# Side-chain choices in a minibinder for a DUF4143 protein

The target is a bacterial DUF4143 domain-containing protein, or possibly one domain of it.

Target sequence: MPEAVLEFVTNRDVNSVRDIQNRLLFAYENDLSKHAPKEIVTRIRMLWNSIPAQLAKENKKFIYGLIREGARAREYEVAITWLMDVGLVYRINRVKKPDFPLRAYQNFSALKLFVLDIGLLGAMSRLNAKIILEGNRLFEEFKGALTEQYVLQQLIVKPENDIFYWTAENATSEVDFLIQTDECIVPLEVKAEENLQAKSLKVFVQKYGVKNAVRVSMSGFMEQDWLTNFPLYNISYLNQYLKERAGTP

Starting binder: ERERRKRHNDVVLLLQFLAGSVSFIKFGPDGAEKRLEFMLELSDDFEEAMKIEDDDEFYEKLREIKEKALR

Folding the sequences together gives this model.
């Protein structure tokens, strides 16, 4: 049965790609001592090594204590900037409310840090091909994070997008992404599977009286009332859809 | 149902493999424009695949998408 399920993505294919990814990780980690400013190399390395632990949490909010006991934000701000500048990570900040422009309402102390390549995240987390292909418990824990990474990667390549996240004041609900385009502010939730529930989006929509929420999932395209389901496999076309929707009389 | 869920899981797995791993290897960290073009072609291919009702034809299409992307 594993052979039938994995006929077009074999263990050999996944292992070959993973070997390349491991070589890239080794090269990046070695380049830190060659190309990074010497006074911050240790901080960059410690931050980088903390990323799998940061993303393994249910709440993906970045925690400086996972880098080192007693770590403080000002010690690592340059390291984060360096990793962003070389394109290895992306930072998105929490916003307090969905008002234009979102930047006016962001909290610089509340952030999530995402990795450039979801394959690198898998390698950094030591997910082997057998675990991934058999869908065991470890894969199920990272499936959501990997899918969120993929969606973010597709959103950030669009220069018109300014991307944040939202949580309720007491952190009881969260919207994965809050996207500002030239035309609108869109709350977006990511589901790796065909889950039609949208509890967090509903809380957001009811609180702010909006009708433009988007759920990205494996379900087909459907517009209904306050919620649009947009197919995960079509995410590259999302911004075109958002523009057309904003322009329709 | 169970068969539709299996299809979706297989598409998610293949999509993440091609989009997240293969695209980065083919075009590198600096190849964002070429990766975007690659993703648009994948998006079109997967949308076409999701319209196929026959399981044998569906999985043959997925195989074609993988082989095209790995070239």
């Amino acid at each position: 049965m594993p052979e039938a399920v994995l006929e077009f993505v074999t263990n050999r294919d996944v292992n070959s790609v993973r070997d390349i990814q491991n070589r890239l990780l080794f090269a990046y980690e070695n380049d830190l001592s060659k190309h990074a400013p010497k006074e911050i190399v240790t901080r960059i390395r410690m931050l980088w090594n903390s990323i799998p632990a940061q993303l393994a949490k249910e709440n993906k909010k970045f925690i400086y204590g996972l880098i080192r006991e007693g770590a403080r934000a000002r010690e690592y701000e340059v390291a984060i900037t360096w990793l962003m500048d070389v394109g290895l990570v992306y930072r998105i900040n929490r916003v307090k409310k969905p008002d234009f422009p979102l930047r006016a309402y962001q909290n610089f102390s509340a952030l999530k840090l995402f990795v450039l390549d979801i394959g690198l995240l898998g390698a950094m987390s030591r997910l082997n091909a057998k675990i991934i292909l058999e869908g065991n418990r470890l894969f199920e824990e990272f499936k959501g994070a990997l899918t969120e990474q993929y969606v973010l990667q597709q959103l950030i390549v669009k220069p018109e997008n300014d991307i944040f996240y939202w949580t309720a004041e007491n952190a009881t609900s969260e919207v994965d992404f809050l996207i500002q385009t030239d035309e609108c502010i869109v709350p977006l939730e990511v589901k790796a599977e065909e889950n039609l529930q949208a509890k967090s989006l509903k809380v957001f929509v009811q609180k702010y009286g909006v009708k433009n929420a988007v759920r990205v999932s494996m379900s087909g395209f459907m517009e209904q009332d306050w919620l649009t389901n947009f197919p995960l496999y079509n995410i590259s076309y999302l911004n075109q859809y958002l523009k057309e929707r904003a322009g329709t009389p | 149902e169970r068969e539709r869920r299996k299809r979706h899981n297989d598409v998610v797995l293949l999509l993440q493999f091609l989009a997240g791993s293969v695209s980065f290897i083919k075009f590198g960290p600096d190849g964002a424009e070429k990766r975007l073009e690659f993703m648009l072609e994948l998006s079109d291919d997967f949308e076409e695949a999701m319209k196929i009702e026959d399981d044998d034809e569906f999985y043959e299409k997925l195989r074609e998408i993988k082989e095209k992307a790995l070239r």

All structures here, and all verdicts on whether a mutation strengthens, weakens or preserves binding, come from computation rather than measurement.

## The contact faces of binder helices 1 and 2

Problem 1. In binder helix 1, Phe17 packs against target Val9, Asp13 and Val17, while Ser21 hydrogen-bonds to target Gln21. How does F17L+S21M compare with the starting design?

Solution. The modelled interaction gets weaker, and no reliable pose emerges. Losing the aromatic ring, the hydrogen-bonding hydroxyl or both could be responsible.

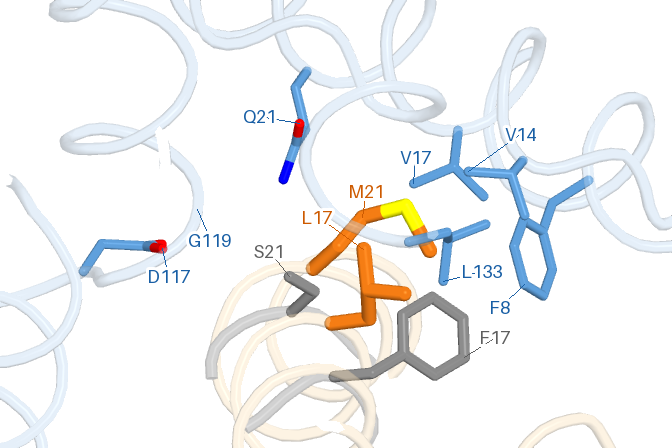
F17L+S21M near target Val17 and Gln21, with old side chains gray, new ones orange and target residues blue. Each close-up shows one of several predicted models, with close polar atoms joined by dashes; the text counts only contacts that most of the models share.

Problem 2. Phe46, in binder helix 2, rests against target Tyr233. What does F46K do?

Solution. It is predicted to be deleterious, leaving the binder's placement uncertain. A flexible, charged lysine probably cannot reproduce the packing between aromatic rings.

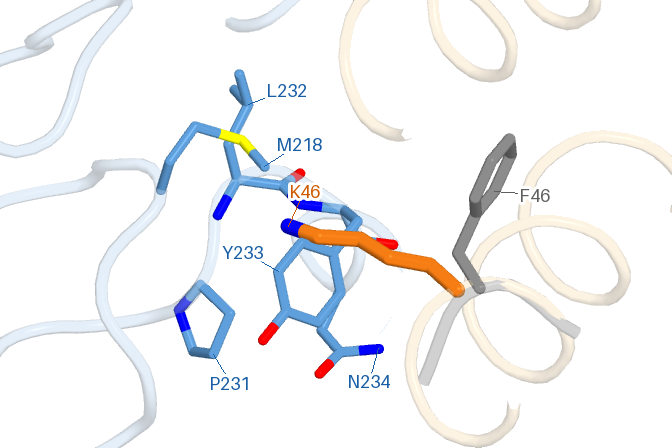
F46K overlaid on the earlier pose, beside target Leu232, Tyr233 and Asn234.

Problem 3. Binder Leu40 contacts target Ser236 and Tyr237. Nearby, binder Ser43 touches Tyr237 and hydrogen-bonds to Asn234 and the Tyr233 backbone. Does L40Q+S43A help or hurt?

Solution. It brings a predicted gain and becomes the current lead. Gln40 keeps the contact with target Tyr237, and Ala43 packs against Asn234 and Tyr237. The serine's hydrogen bonds thus appear dispensable, but the contacts do not explain the gain, and neither mutation can be credited alone.

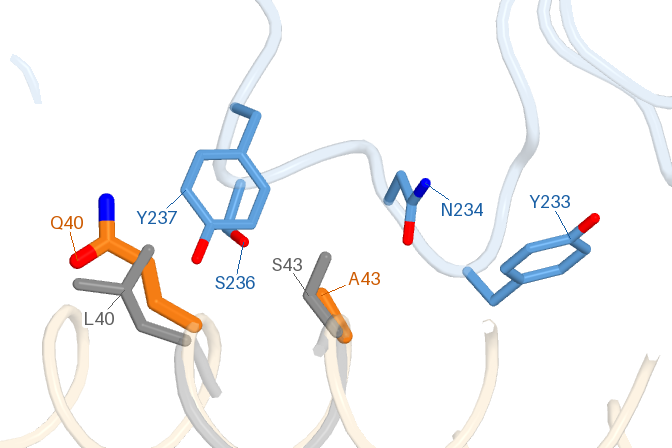
L40Q+S43A beside target Tyr233, Asn234, Ser236 and Tyr237.

Problem 4. Binder Leu15 lies against target Tyr150, Leu232 and Tyr233, and Asp56, in helix 3, touches target Pro2. What follows from L15A+D56A?

Solution. The candidate scores far below the current lead, with no dependable pose. Removing leucine's bulk from a hydrophobic patch is a plausible cause, though D56A may contribute.

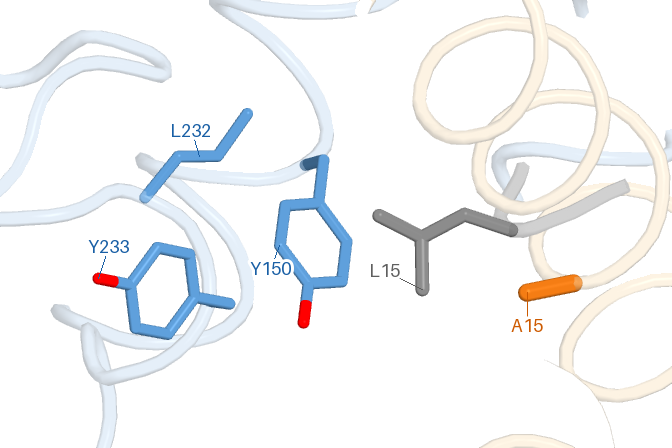
L15A facing target Tyr150, Leu232 and Tyr233.

Problem 5. Binder Gln16 touches target Ile118 and hydrogen-bonds to Thr147, while binder Gln40 contacts Tyr237. How does Q16M+Q40L fare?

Solution. The modelled interaction gets stronger. Met16 fits among target Ile118, Leu146, Thr147 and Tyr150, and the restored Leu40 regains Ser236. This largely nonpolar pocket may suit methionine better than an amide, although the two mutations are not separated. The current lead is now the starting design with Q16M+S43A.

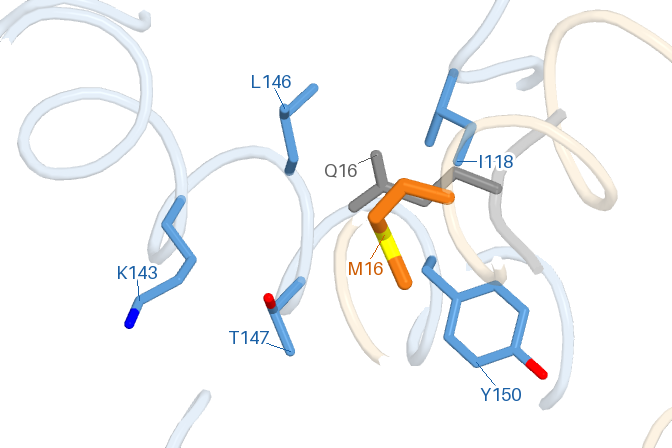
Q16M among target Ile118, Leu146, Thr147 and Tyr150.

## Polar contacts and the interface edges

Problem 6. Binder Asp10 grazes target Met1 and Ala4, and Leu70 just reaches target Asp13. What is the effect of D10E+L70Y?

Solution. A large predicted loss follows, and the pose becomes uncertain. Both replacements are bigger and might crowd the interface, but such faint original contacts explain little.

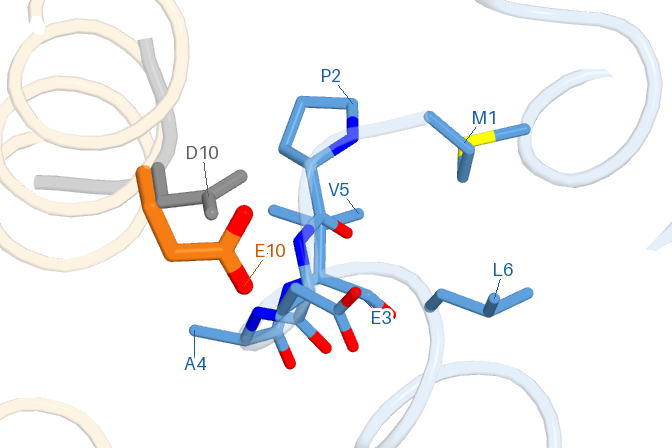
D10E overlaid on the earlier pose, near target Met1 and Ala4.

Problem 7. Binder Asn9 hydrogen-bonds to target Lys143, while Tyr59 brushes target Ala4. Is N9E+Y59N an improvement?

Solution. It is expected to hurt. Glu9 sits close to the like-charged target Glu140, and Asn59 finds no lasting contact. Repulsion may contribute: a nearby lysine does not guarantee that an acid is welcome.

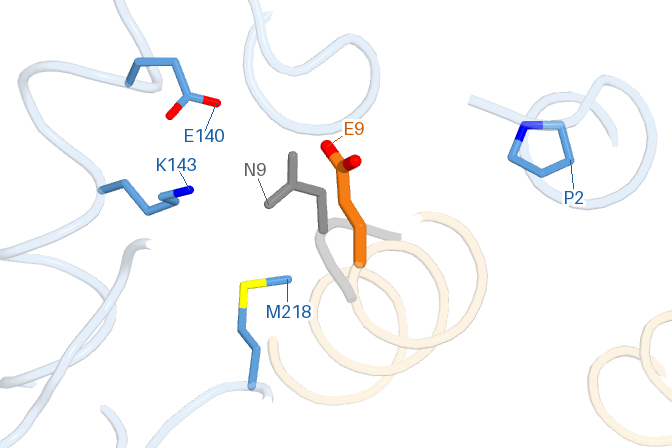
N9E near target Glu140 and Lys143.

Problem 8. Binder Phe17 packs against target Val17, and Lys66 lies along target Phe8. What happens with F17Q+K66E?

Solution. The predicted interaction weakens. Gln17 only skims target Val14 and Val17, while Glu66 brings its negative charge up against Asp13. Poorer packing and repulsion are both plausible costs.

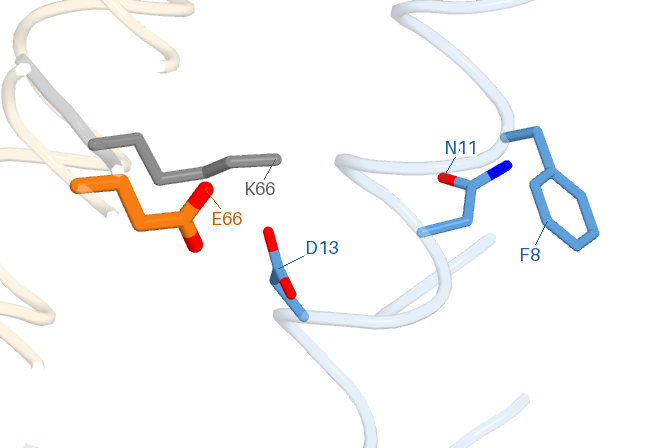
K66E near target Phe8, Asn11 and Asp13.

Problem 9. Binder Glu47 contacts target Tyr233 and hydrogen-bonds to Asn234, while Leu70 lightly touches Asp13. Where does E47K+L70Y stand?

Solution. It scores far below the current lead and has no convincing pose. The charge reversal may disrupt the hydrogen bond. However, both candidates carrying L70Y suffer large predicted losses, so the tyrosine is also suspect.

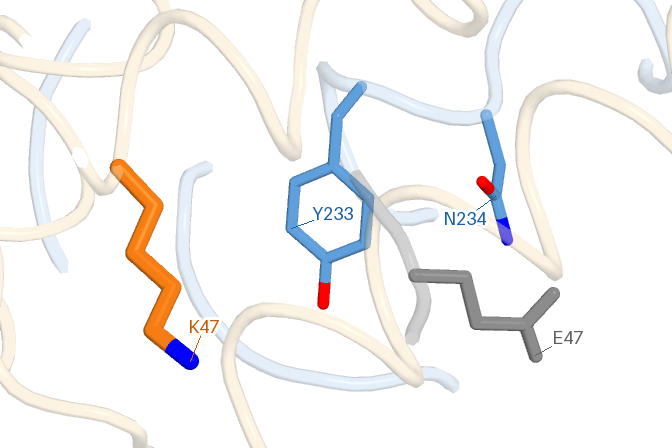
E47K overlaid on the earlier pose, beside target Tyr233 and Asn234.

## Around target Tyr28, Leu133 and Tyr150

Problem 10. Binder Phe17 contacts target Val17, and Phe24 sits against target Leu24 and Asp117. What does F17M+F24H achieve?

Solution. The result is a predicted loss. Met17 makes only glancing contact with target Val17 and Gln21, and His24 trades the old packing for a hydrogen bond to Tyr28. That bond apparently does not make up for replacing both phenylalanines.

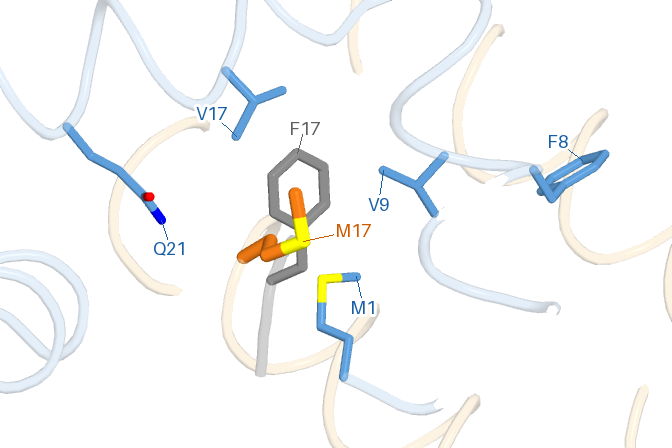
F17M near target Val9, Val17 and Gln21.

Problem 11. Binder Asp10 sits just within reach of target Met1 and Ala4, while Pro29, in a loop, touches target Tyr28. How does D10T+P29K compare?

Solution. It is predicted to be about neutral and is not carried forward. Thr10 grazes target Val5 and Leu133, while Lys29 keeps Tyr28 and hydrogen-bonds to the Val86 backbone. Contacts lost elsewhere, including binder Arg63's salt bridge to target Glu7, may offset the new ones.

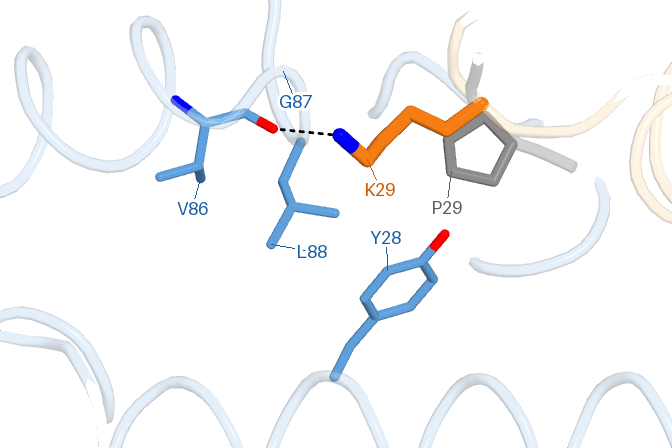
P29K beside target Tyr28 and Val86.

Problem 12. Binder Met39 reaches target Tyr150 and Gln154. Can M39I stand in for it?

Solution. The modelled interaction gets weaker. Ile39 retains target Gln154 but loses Tyr150, and binder Glu47's hydrogen bond to Asn234 disappears. Isoleucine is also hydrophobic, but its shorter, branched chain probably lacks the necessary reach.

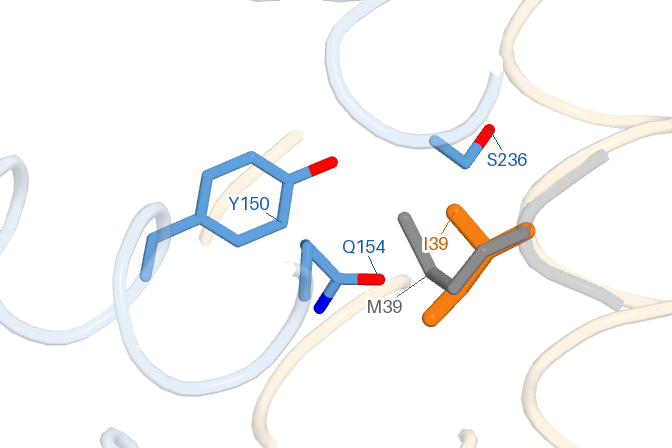
M39I beside target Tyr150, Gln154 and Ser236.

Problem 13. Binder Arg4 forms a salt bridge with target Glu194, and Leu13 contacts target Val5 and Phe139. What comes of R4A+L13F?

Solution. The pair is predicted to be deleterious. Ala4 scarcely reaches target Glu194, while Phe13 settles against Val9, Ile132 and Leu133. The lost salt bridge or the relocated packing could account for this.

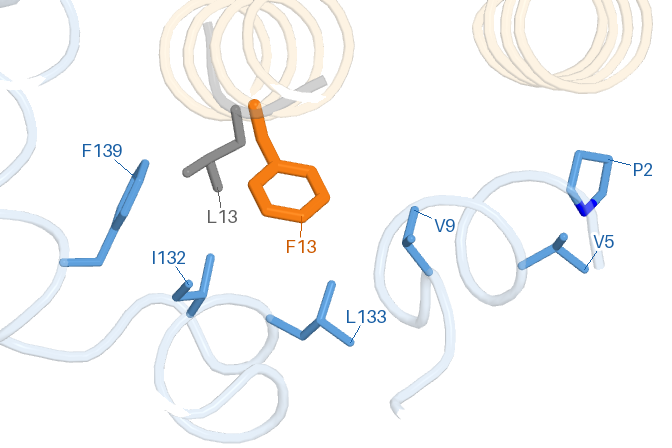
L13F among target Val9, Ile132, Leu133 and Phe139.

Problem 14. Binder Met16 occupies the pocket of target Ile118, Leu146, Thr147 and Tyr150. What does M16Y do there?

Solution. It scores below the current lead. Tyr16 keeps those neighbours, adds target Leu232 and hydrogen-bonds to Thr147, while binder Val12 loses Lys143. The contacts do not readily explain the result; perhaps the rigid ring fits less comfortably than methionine.

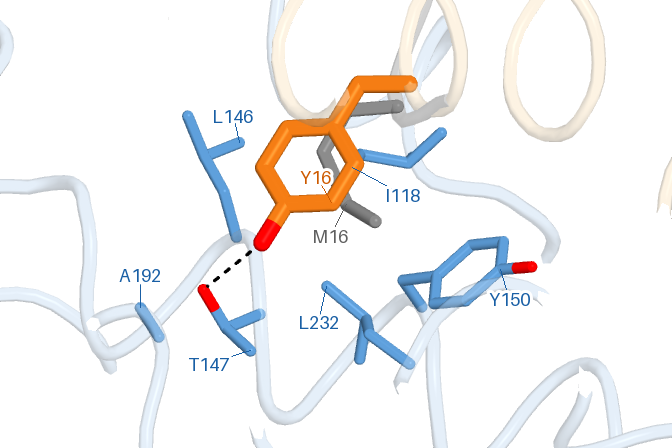
M16Y among target Ile118, Leu146, Thr147, Tyr150 and Leu232.

Problem 15. Gly20, in binder helix 1, makes faint contact with target Asp117, Ile118 and Gly119. What is the effect of G20L?

Solution. The predicted gain is large, and this candidate becomes the current lead. Leu20 packs against target Ile118, Tyr150, Gln153 and Gln154. It probably fills space that glycine leaves empty, and leucine also favors helix formation.

The pose shifts as well. Binder Phe17 takes over Met16's pocket, Met16 moves toward target Leu232 and Tyr233, and Leu15 now meets Phe8. Binder Arg5 replaces Arg4 opposite Glu194, and Lys6 pairs with Glu140, though near the like-charged Lys143. The benefit may therefore extend beyond leucine's own contacts.

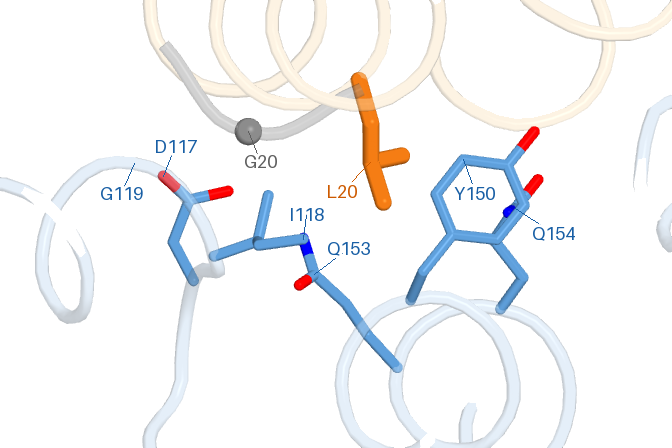
G20L among target Ile118, Tyr150, Gln153 and Gln154.

## The surface near target Lys143

Problem 16. Binder Leu13 now packs against target Lys143, Ala192 and Met218, and Glu47 against Tyr233. How does L13W+E47D fare?

Solution. The modelled interaction gets much weaker. The pose moves, Trp13 lands on target Ile132 and Phe139, and Asp47 hardly reaches Tyr233 or Asn234. Binder Lys6 also loses its salt bridge. Tryptophan may be too bulky for the leucine site, though the shortened acid could share the blame.

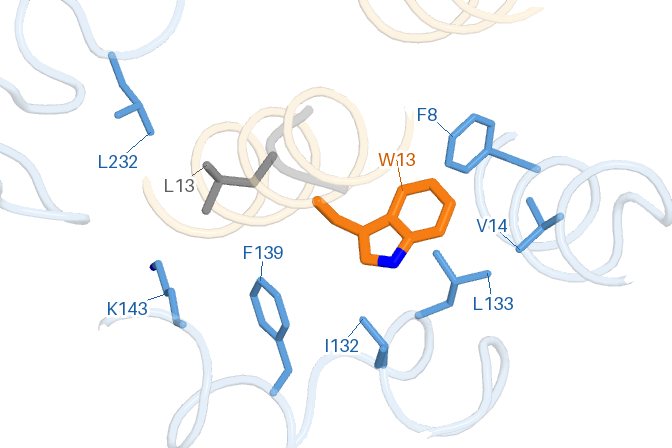
L13W near target Ile132, Phe139 and Lys143.

Problem 17. Binder Asp10 forms a salt bridge with target Lys143, close to the like-charged Glu140. Binder Phe17 sits among Ile118, Leu146, Thr147 and Tyr150. What does D10W+F17L bring?

Solution. It is expected to hurt. Trp10 packs against target Ile132 and Phe139, but the salt bridges of binder Asp10 and Lys6 are gone. Leu17 keeps only Leu146 and Tyr150. The new packing seems insufficient to offset lost charge pairing and a less fully occupied pocket.

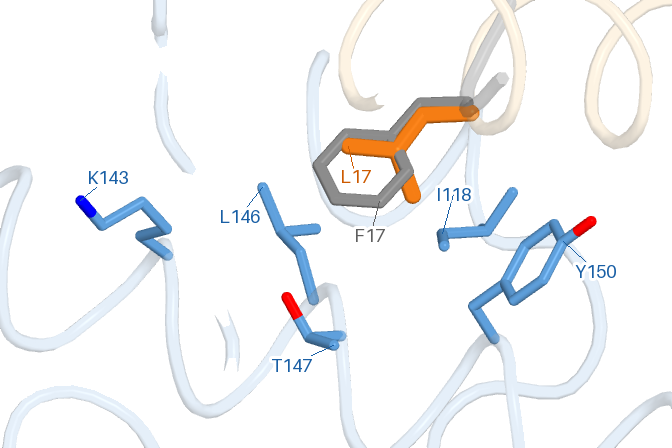
F17L beside target Ile118, Leu146, Thr147 and Tyr150.

## What the target wants from a binder

The best design is the candidate from Problem 15, carrying Q16M+G20L+S43A. It has a confidently modelled interface and is predicted to bind far better than the starting design.

Final binder: ERERRKRHNDVVLLLMFLALSVSFIKFGPDGAEKRLEFMLELADDFEEAMKIEDDDEFYEKLREIKEKALR

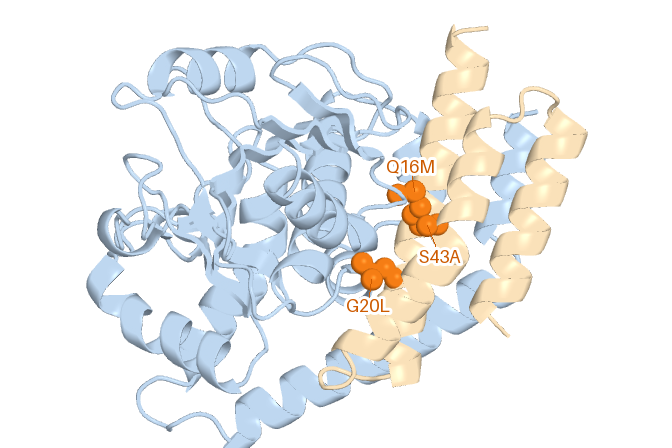
The final complex, with the target pale blue, the binder pale orange and side chains that differ from the start as orange spheres.

The predictions favor hydrophobic packing around target Ile118, Tyr150 and Tyr233. In the final pose, binder helix 1 supplies Leu13, flexible Met16, aromatic Phe17 and Leu20, the clearest individual improvement. Helix 2 adds the reach of Met39 toward target Tyr150 and the ring of Phe46 against Tyr233, while a small alanine suffices at position 43. Binder Leu15 and Phe24 extend the packing to target Phe8 and Tyr28, respectively.

Around this core, the models favor complementary charges: binder Arg5 with target Glu194, Lys6 with Glu140, and Asp10 with Lys143.

On their own, Tyr16, Ile39 and Lys46 are each predicted to hurt in the earlier pose. Paired mutations give less certain warnings against large aromatics at binder position 13, shrinking Leu15, replacing Phe17, tyrosine at 70, and acids at 9 or 66 that approach acidic target residues. Overall, the predictions favor side chains that fit the available space, and an extra hydrogen bond does not by itself signal a better design.